How does an antibody grip a surface where opposite charges crowd around a little exposed hydrocarbon? That is the problem posed by this largely helical site on CutA, the periplasmic divalent cation tolerance protein from Sphingomonadaceae. Burying its glutamates and arginines strips them of water, a cost that a binder has to repay.

Target sequence: MSEKIALVYTLFGSTEEARRVAMILIEEKLIVCANHLAPVVSQYLWEGELVEDQEHPSLFKTSDSNVAATMARLKELHGYDTPAILSWLADRAEPAFDNWVKAQLQRT

Starting antibody Fv: VH: EVQLVQSGAEVKKPGESLKISCKGSGYTRTSPNSGWVRQMPGKGLEWMGIIFSNTSVTRYSPSFQGQVTISADKSITTAYLQWSSLKASDTAMYYCAREDDSGQTKFGYWGQGTLVTVSS VL: DIVMTQTPLSSPVTLGQPASISCRSSQSLFPLLLPLLLSWLQQRPGQPPRLLIYKASSRASGVPDRFSGSGAGTDFTLKISRVEAEDVGVYYCMQDMGGRITFGGGTKVEIK

In silico complex, binder last:
Amino acid sequence: MSEKIALVYTLFGSTEEARRVAMILIEEKLIVCANHLAPVVSQYLWEGELVEDQEHPSLFKTSDSNVAATMARLKELHGYDTPAILSWLADRAEPAFDNWVKAQLQRT
Amino acid sequence: EVQLVQSGAEVKKPGESLKISCKGSGYTRTSPNSGWVRQMPGKGLEWMGIIFSNTSVTRYSPSFQGQVTISADKSITTAYLQWSSLKASDTAMYYCAREDDSGQTKFGYWGQGTLVTVSS
Amino acid sequence: DIVMTQTPLSSPVTLGQPASISCRSSQSLFPLLLPLLLSWLQQRPGQPPRLLIYKASSRASGVPDRFSGSGAGTDFTLKISRVEAEDVGVYYCMQDMGGRITFGGGTKVEIK
């Protein structure tokens, strides 16, 4: 079974931070590409109070084998103390795109 | 506290090979990215290249591509800069620099420098 | 490559007086991203460089508050509010845009 493409999701406090972090991850060959999505309203409880923030989500594409390293690097680079960083696998990928991802992540 | 200790000064002849080292300690992370910077006598700083320790990918400044080899040994947190054939124009101070613990800049910590002198 | 132009080349200063060092980037396409990638280094005589400022204005650990960084777009400034004898040395701006690290040419601060 061929290695699956993984998606990694996190949110940043600004578009500029998202772009800075994505640039580093691509440069290091931890991810292939990034999608910087439209800003969202995030709602959550913080110290018992309902908080509403604007956040800037990003979706990173990589291989399953790179997920652990990518999430660890994101935690190092992220501006938040406890960032939301999630991953999931694409069940299938279109073959030409799948081949392109594998080629981009080759290190030798 | 983070420390970067480089190997000692070298006096070499043109055509000889050389490998200098930079050993890091005191990091909260396993293997920070390591870069090399040249400073020619009386001159400014020149970026030579970097190794990304999580992927072992290297990236070189165009001026140094094919001129040197950058490598690392993650088990002892040591980075290396290597020449296969030294030239007199390689006479300079060589610094290693590494990413800070927060990953905010690639050159947050610096070694003491290694003076390389290449003369006939 | 992105060129970082520093001025002045030399800054002789009376002890206790301020010094101001400028750095200009040739990269104008990403004015909101560049400040996040801009650092200042200090190199005292006979010593390796050390990090002073990162992200244009954040002081590195152990750096006295007489050092401050500012700037936006392509223009950045390092200020020393009251120059002390230990501040003698060469100061470099540094950027890491597009995976290529470049340094300014350096500014020598010296006591007159």

All structures and effects described here come from computation, not experiment. The prefixes H: and L: mark the antibody's heavy and light chains, target residues have no prefix, and numbering is sequential along each chain. Each design is built on and compared with the reference, meaning the best design so far.

What does L:K55Y do in CDR-L2, where the lysine forms a salt bridge with E17 and sits near the like charge of R20? Computed binding goes down sharply, and no reliable bound structure emerges. A slender, flexible, positive side chain may suit this spot better than a neutral ring.

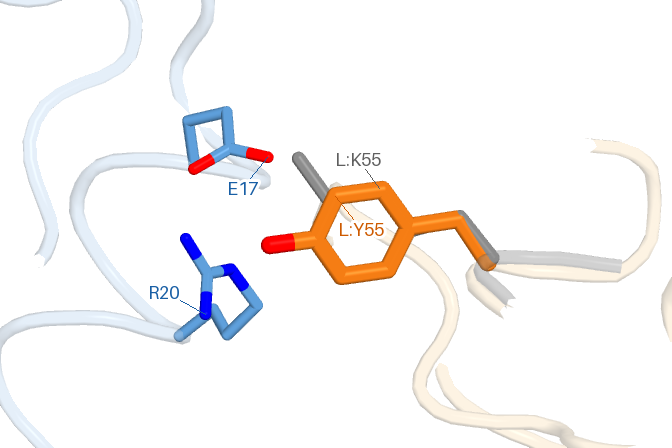
L:K55Y overlaid on the reference pose near E17 and R20, with the old side chain gray, the new one orange and target residues blue. These views use one predicted model apiece and draw its polar contacts as dashes; some don't hold up in repeat predictions, and the text doesn't count them.

What if the same lysine leaves E17 through L:K55V, while L:F30L changes a CDR-L1 residue that grazes R19? Computed binding drops far below the reference, and the antibody cannot be placed with confidence. Losing the lysine is again a plausible cause, although L:F30L may contribute.

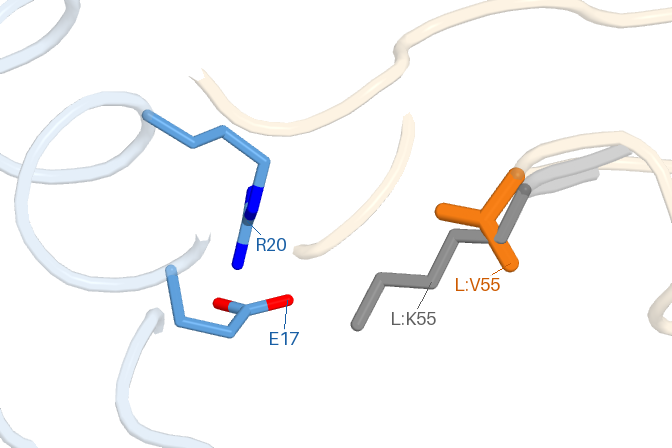
L:K55V overlaid on the reference pose beside E17 and R20.

H:R59 in CDR-H2 only brushes E27, and H:G103 in CDR-H3 only brushes R20 and L77, so what follows from H:R59S with H:G103K? The result is a large fall in computed binding. The docking becomes uncertain, and such faint original contacts do not explain the loss or show which substitution causes it.

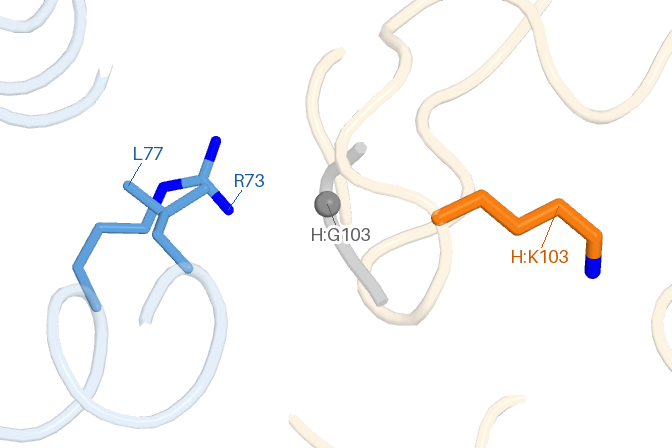
H:G103K placed on the reference pose with R73 and L77.

How does H:F52R fare, given that this CDR-H2 phenylalanine lies against E27 and E28? Computed binding goes down steeply, leaving no dependable model of the complex. Although arginine complements the glutamates in charge, a flat ring probably fits better against the hydrocarbon parts of their side chains.

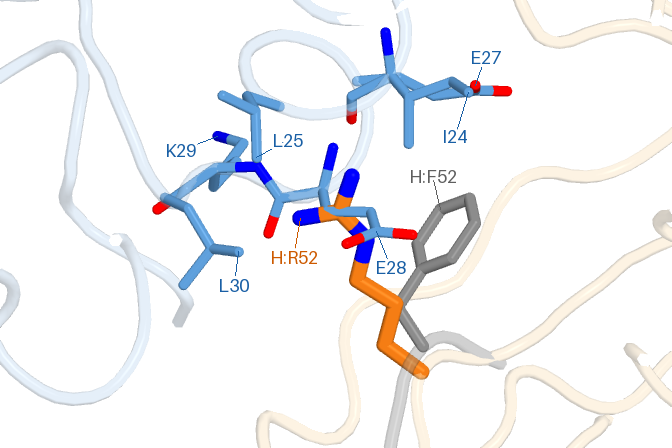
H:F52R overlaid on the reference pose near I24, E27, E28 and L30.

What happens when H:N54L replaces a CDR-H2 asparagine that hydrogen-bonds to E28 and touches L30, and L:G98F replaces a CDR-L3 glycine that scarcely reaches M23? Computed binding goes up, and this design becomes the reference. H:L54 gives up the hydrogen bond and rests against L30 and R73, L:F98 covers M23, and L:K55 now leans on R20. Added nonpolar contact is the likely benefit, but neither substitution can be credited separately.

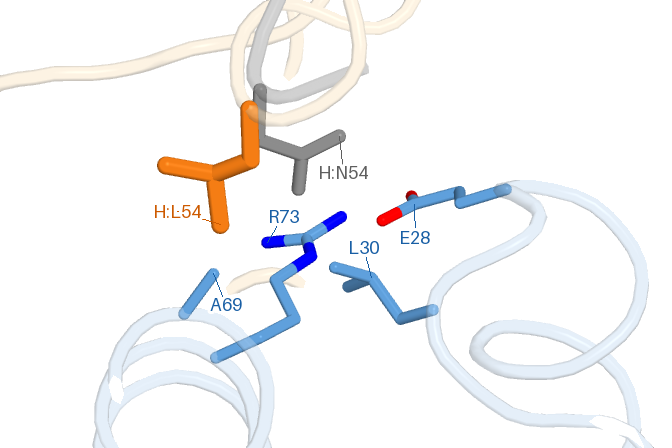
H:N54L among E28, L30, A69 and R73.

H:N33 in CDR-H1 also hydrogen-bonds to E28, so what is the effect of H:N33H? It brings computed binding down. The histidine loses that bond and makes only glancing contact with R73, suggesting that the small amide has a reach and geometry the ring cannot reproduce.

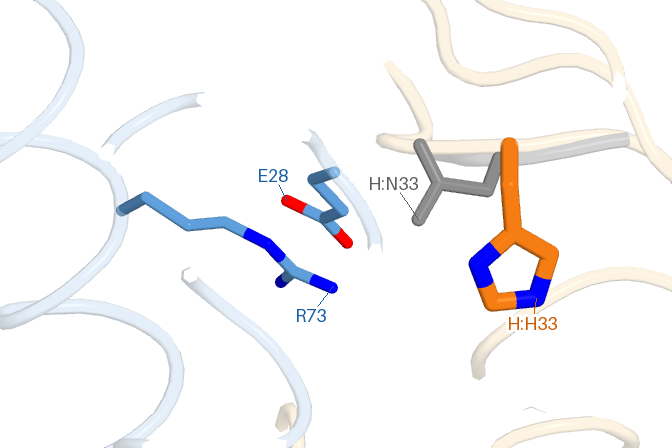
H:N33H with E28 and R73.

What comes of L:L33R, at a CDR-L1 leucine nestled against R19 and R20? Computed binding holds about level, and the reference stays. The arginine makes a hydrogen bond to R19 involving the backbone, and H:T30 gains one to E76. Meanwhile L:L36 loses its packing against E16 and R20, and L:K55 its salt bridge with E17. Gains and losses may cancel, which also suggests that this bridge alone does not explain the value of L:K55.

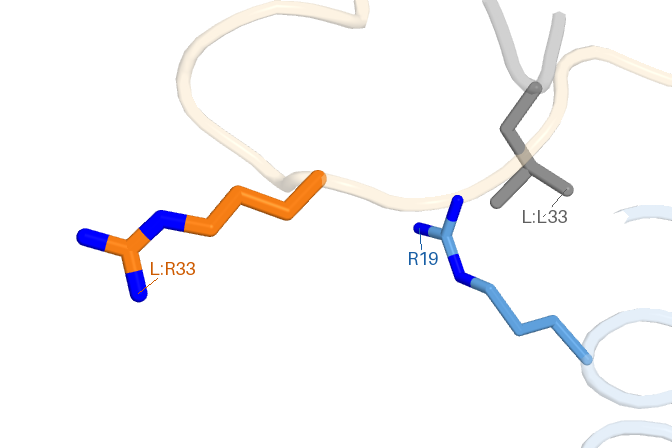
L:L33R beside R19, with the earlier binder overlaid on the new pose.

How does the interface respond to L:L32D, at a CDR-L1 leucine that now just skims E16? Computed binding rises, making this the new reference. The aspartate forms a salt bridge with R19, which apparently outweighs its closeness to the negative E16. Next door, L:L33 trades contact with R20 for contact with E16.

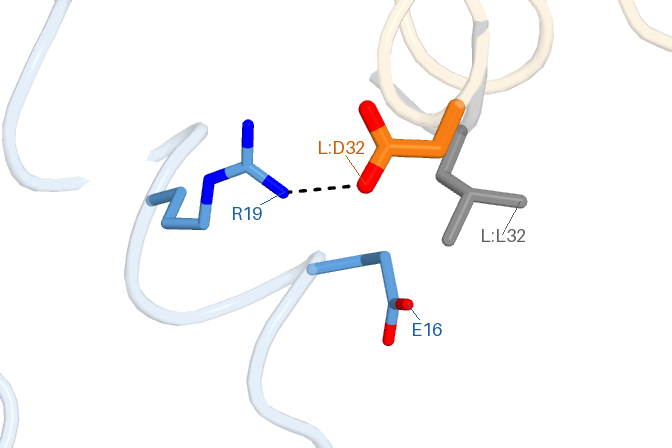
L:L32D with E16 and R19.

What results from pairing H:F52Y, on E27 and E28, with L:L37F, where a CDR-L1 leucine meets R20 and M23? Computed binding goes up, and both substitutions join the reference. Each ring keeps its predecessor's partners, the tyrosine adds a hydrogen bond to E27, and H:R59 settles against that glutamate. Like charges also separate: H:R29 from R73, L:D32 from E16, and L:D96 from E27. The pair seems to refine the existing fit, though their individual shares are unknown.

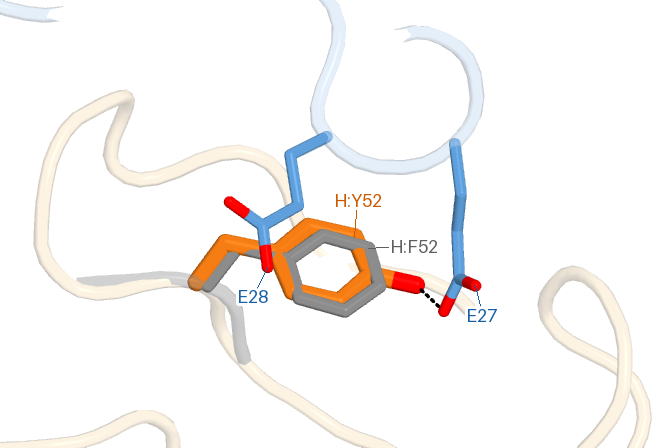
H:F52Y beside E27 and E28.

With H:N33 bonded to E28 and L:F37 lying on R20 and M23, what do H:N33R and L:F37D do together? They send computed binding far down, and no trustworthy pose is found. Arginine may be too long for the asparagine's place, and aspartate is probably a poor cover for methionine. Either could be responsible.

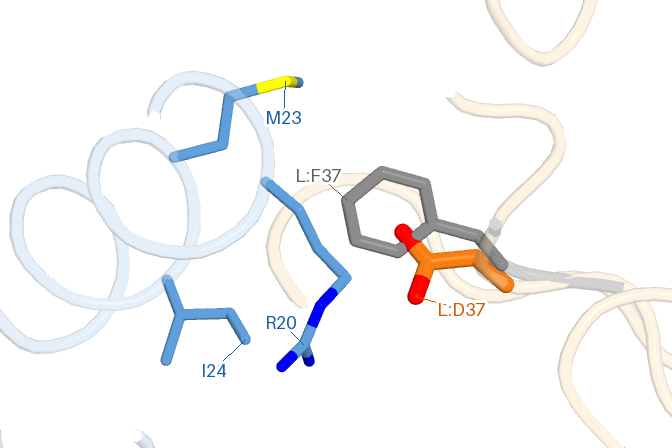
L:F37D overlaid on the reference pose near R20, M23 and I24.

What about H:T55D, where the CDR-H2 threonine hydrogen-bonds to the backbone of E28 and touches L30 and R107? Computed binding falls heavily, with the bound arrangement left unresolved. Aspartate lacks threonine's hydroxyl donor and methyl group, so it probably serves neither role, and it would bring negative charge near E28.

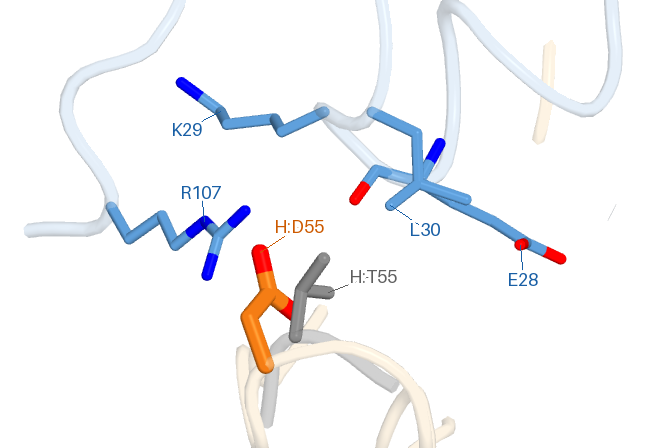
H:T55D placed on the reference pose among E28, K29, L30 and R107.

H:G103 now has a backbone hydrogen bond with R20, and L:F98 spans M23, I26 and E27, so how does H:G103K with L:F98G compare? Computed binding goes down. The lysine touches E76 but approaches the positive R73, H:R29 loses its packing on E76, and the new glycine hardly reaches M23 and E27. Repulsion and lost packing could both matter. The milder loss than with the earlier H:G103K design hints that H:R59S did harm there, although the references differ.

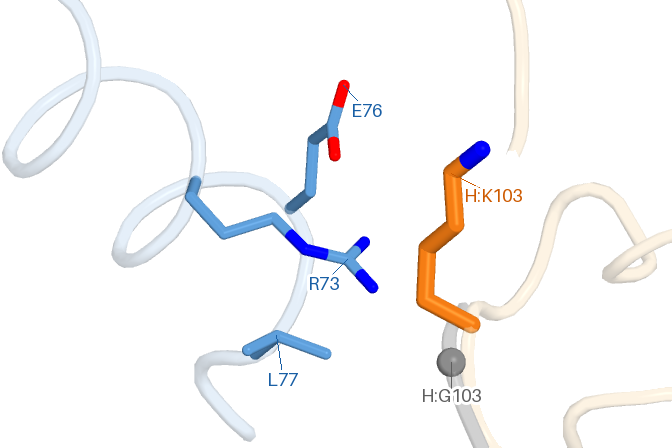
H:G103K with R73, E76 and L77.

What follows when H:T30N changes a CDR-H1 threonine hydrogen-bonded to E76, and H:V57D changes a CDR-H2 valine resting on K29 and R107? There is a steep drop in computed binding. The aspartate forms a salt bridge with K29 and still touches R107, but the asparagine only grazes E76, H:T55 loses its bond to the E28 backbone, and H:R59 no longer packs against E27. The new charge pair apparently cannot repay those losses.

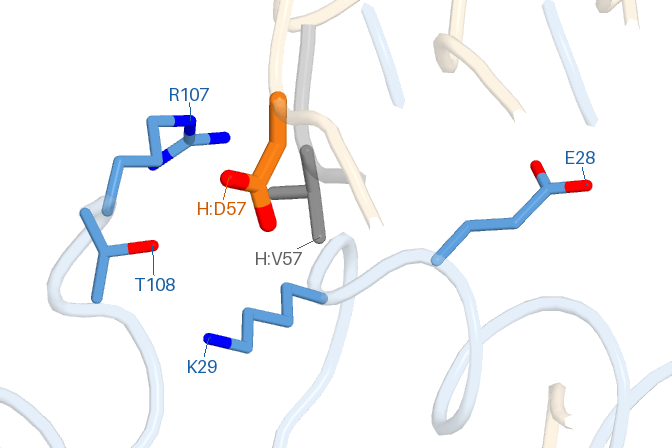
H:V57D near E28, K29, R107 and T108.

Where do L:L33F, at the leucine against R19, and L:F98M, at the ring across M23, I26 and E27, leave the design? Its computed binding is down from the reference. L:F33 touches both R19 and M23, but the methionine misses I26, the L:D32 salt bridge with R19 opens, and H:R59 loses its packing on E27. These losses probably outweigh the added contact, though neither substitution is isolated.

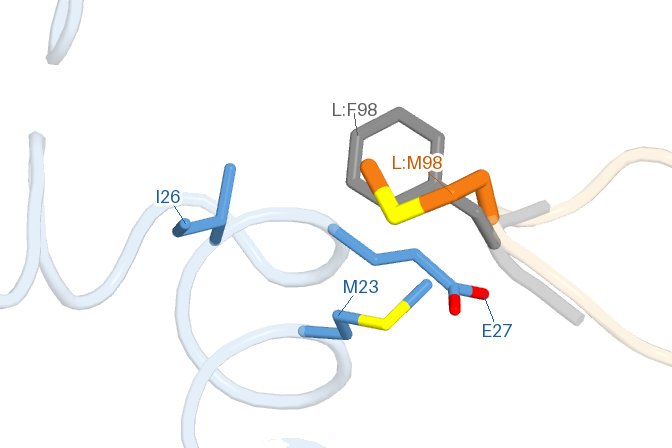
L:F98M with M23, I26 and E27.

What does H:T55Y do at the threonine that bonds to the E28 backbone beside L30 and R107? Computed binding goes down a long way, and the complex cannot be modelled confidently. Tyrosine carries its hydroxyl much farther out. Taken with H:T55D, this suggests that the position needs a hydrogen-bond donor on a compact side chain.

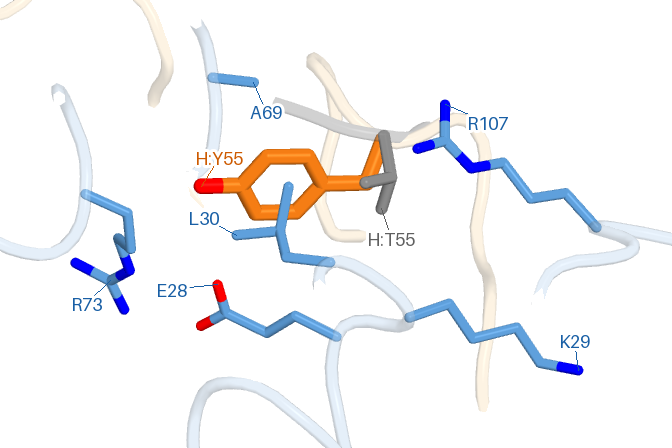
H:T55Y overlaid on the reference pose near E28, L30, R73 and R107.

What is the effect of L:G99R, at a CDR-L3 glycine whose backbone hydrogen-bonds to E27? Computed binding is essentially unchanged, so the reference keeps its glycine. The bond survives and the arginine adds packing against E27, but no salt bridge. The useful interaction here seems to belong to the main chain.

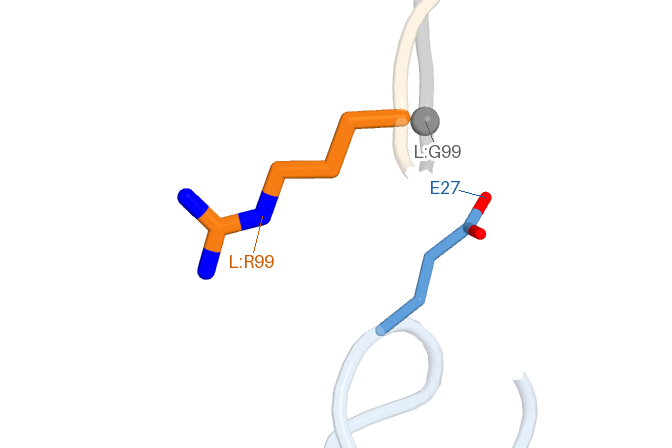
L:G99R beside E27.

How does a design fare with L:F37P and L:F98N, replacing the ring on R20 and M23 and the ring on M23, I26 and E27? Computed binding goes down sharply. The proline has no stable target contact, and the asparagine merely brushes E27. L:L34 and L:P35 pick up R19 and R20 respectively, but the L:D32 salt bridge is lost, as is the packing of L:L36 on E16 and H:R59 on E27, while L:D96 nears the like charge of E27. Uncovering M23 and rearranging CDR-L1 are plausible causes.

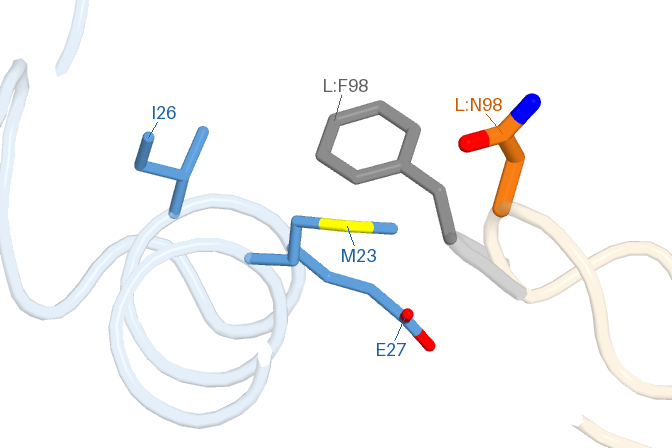
L:F98N with M23, I26 and E27.

The best design overall carries H:F52Y, H:N54L, L:L32D, L:L37F and L:G98F. Its computed binding is far above that of the start, and its interface is predicted with confidence.

Its sequence: VH: EVQLVQSGAEVKKPGESLKISCKGSGYTRTSPNSGWVRQMPGKGLEWMGIIYSLTSVTRYSPSFQGQVTISADKSITTAYLQWSSLKASDTAMYYCAREDDSGQTKFGYWGQGTLVTVSS VL: DIVMTQTPLSSPVTLGQPASISCRSSQSLFPDLLPLFLSWLQQRPGQPPRLLIYKASSRASGVPDRFSGSGAGTDFTLKISRVEAEDVGVYYCMQDMFGRITFGGGTKVEIK

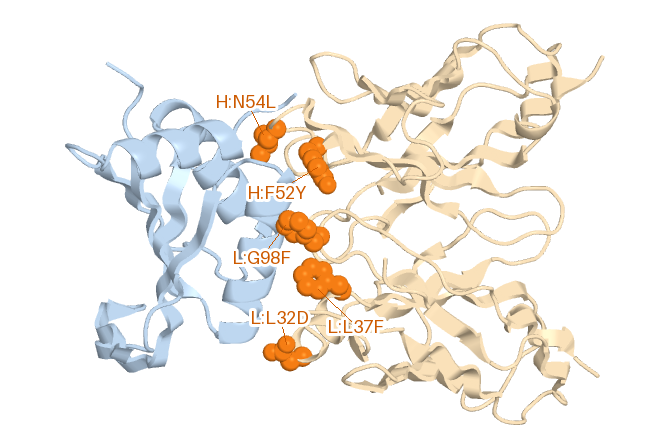
The whole final complex, with the target pale blue, the antibody pale orange and side chains that differ from the start as orange spheres.

For this target, the predictions favor nonpolar cover around M23 and I26, supplied by the rings of L:F37 and L:F98 with support from L:F30 and L:M97. Over E27 and E28 they favor an aromatic H:Y52 among well-placed polar partners: the small amide of H:N33, the compact hydroxyl of H:T55, the positive H:R59 and H:K106, and the backbone of L:G99. Nearby, the preferred design sets nonpolar H:L54 against R73 and H:V57 against K29 and R107, with H:T30 bonding to E76. Its charge pairs include L:D32 with R19 and L:K55 with E17, along with H:E99 and R73, a pairing that no substitution tests.

The predictions argue against stripping the light-chain rings from M23, replacing L:K55, enlarging H:N33, or putting bulk or negative charge at H:T55. They also discourage trading a well-packed side chain for a charged one merely because an opposite charge lies close. The added charge that improves computed binding, L:D32, takes the place of a residue that was making little contact.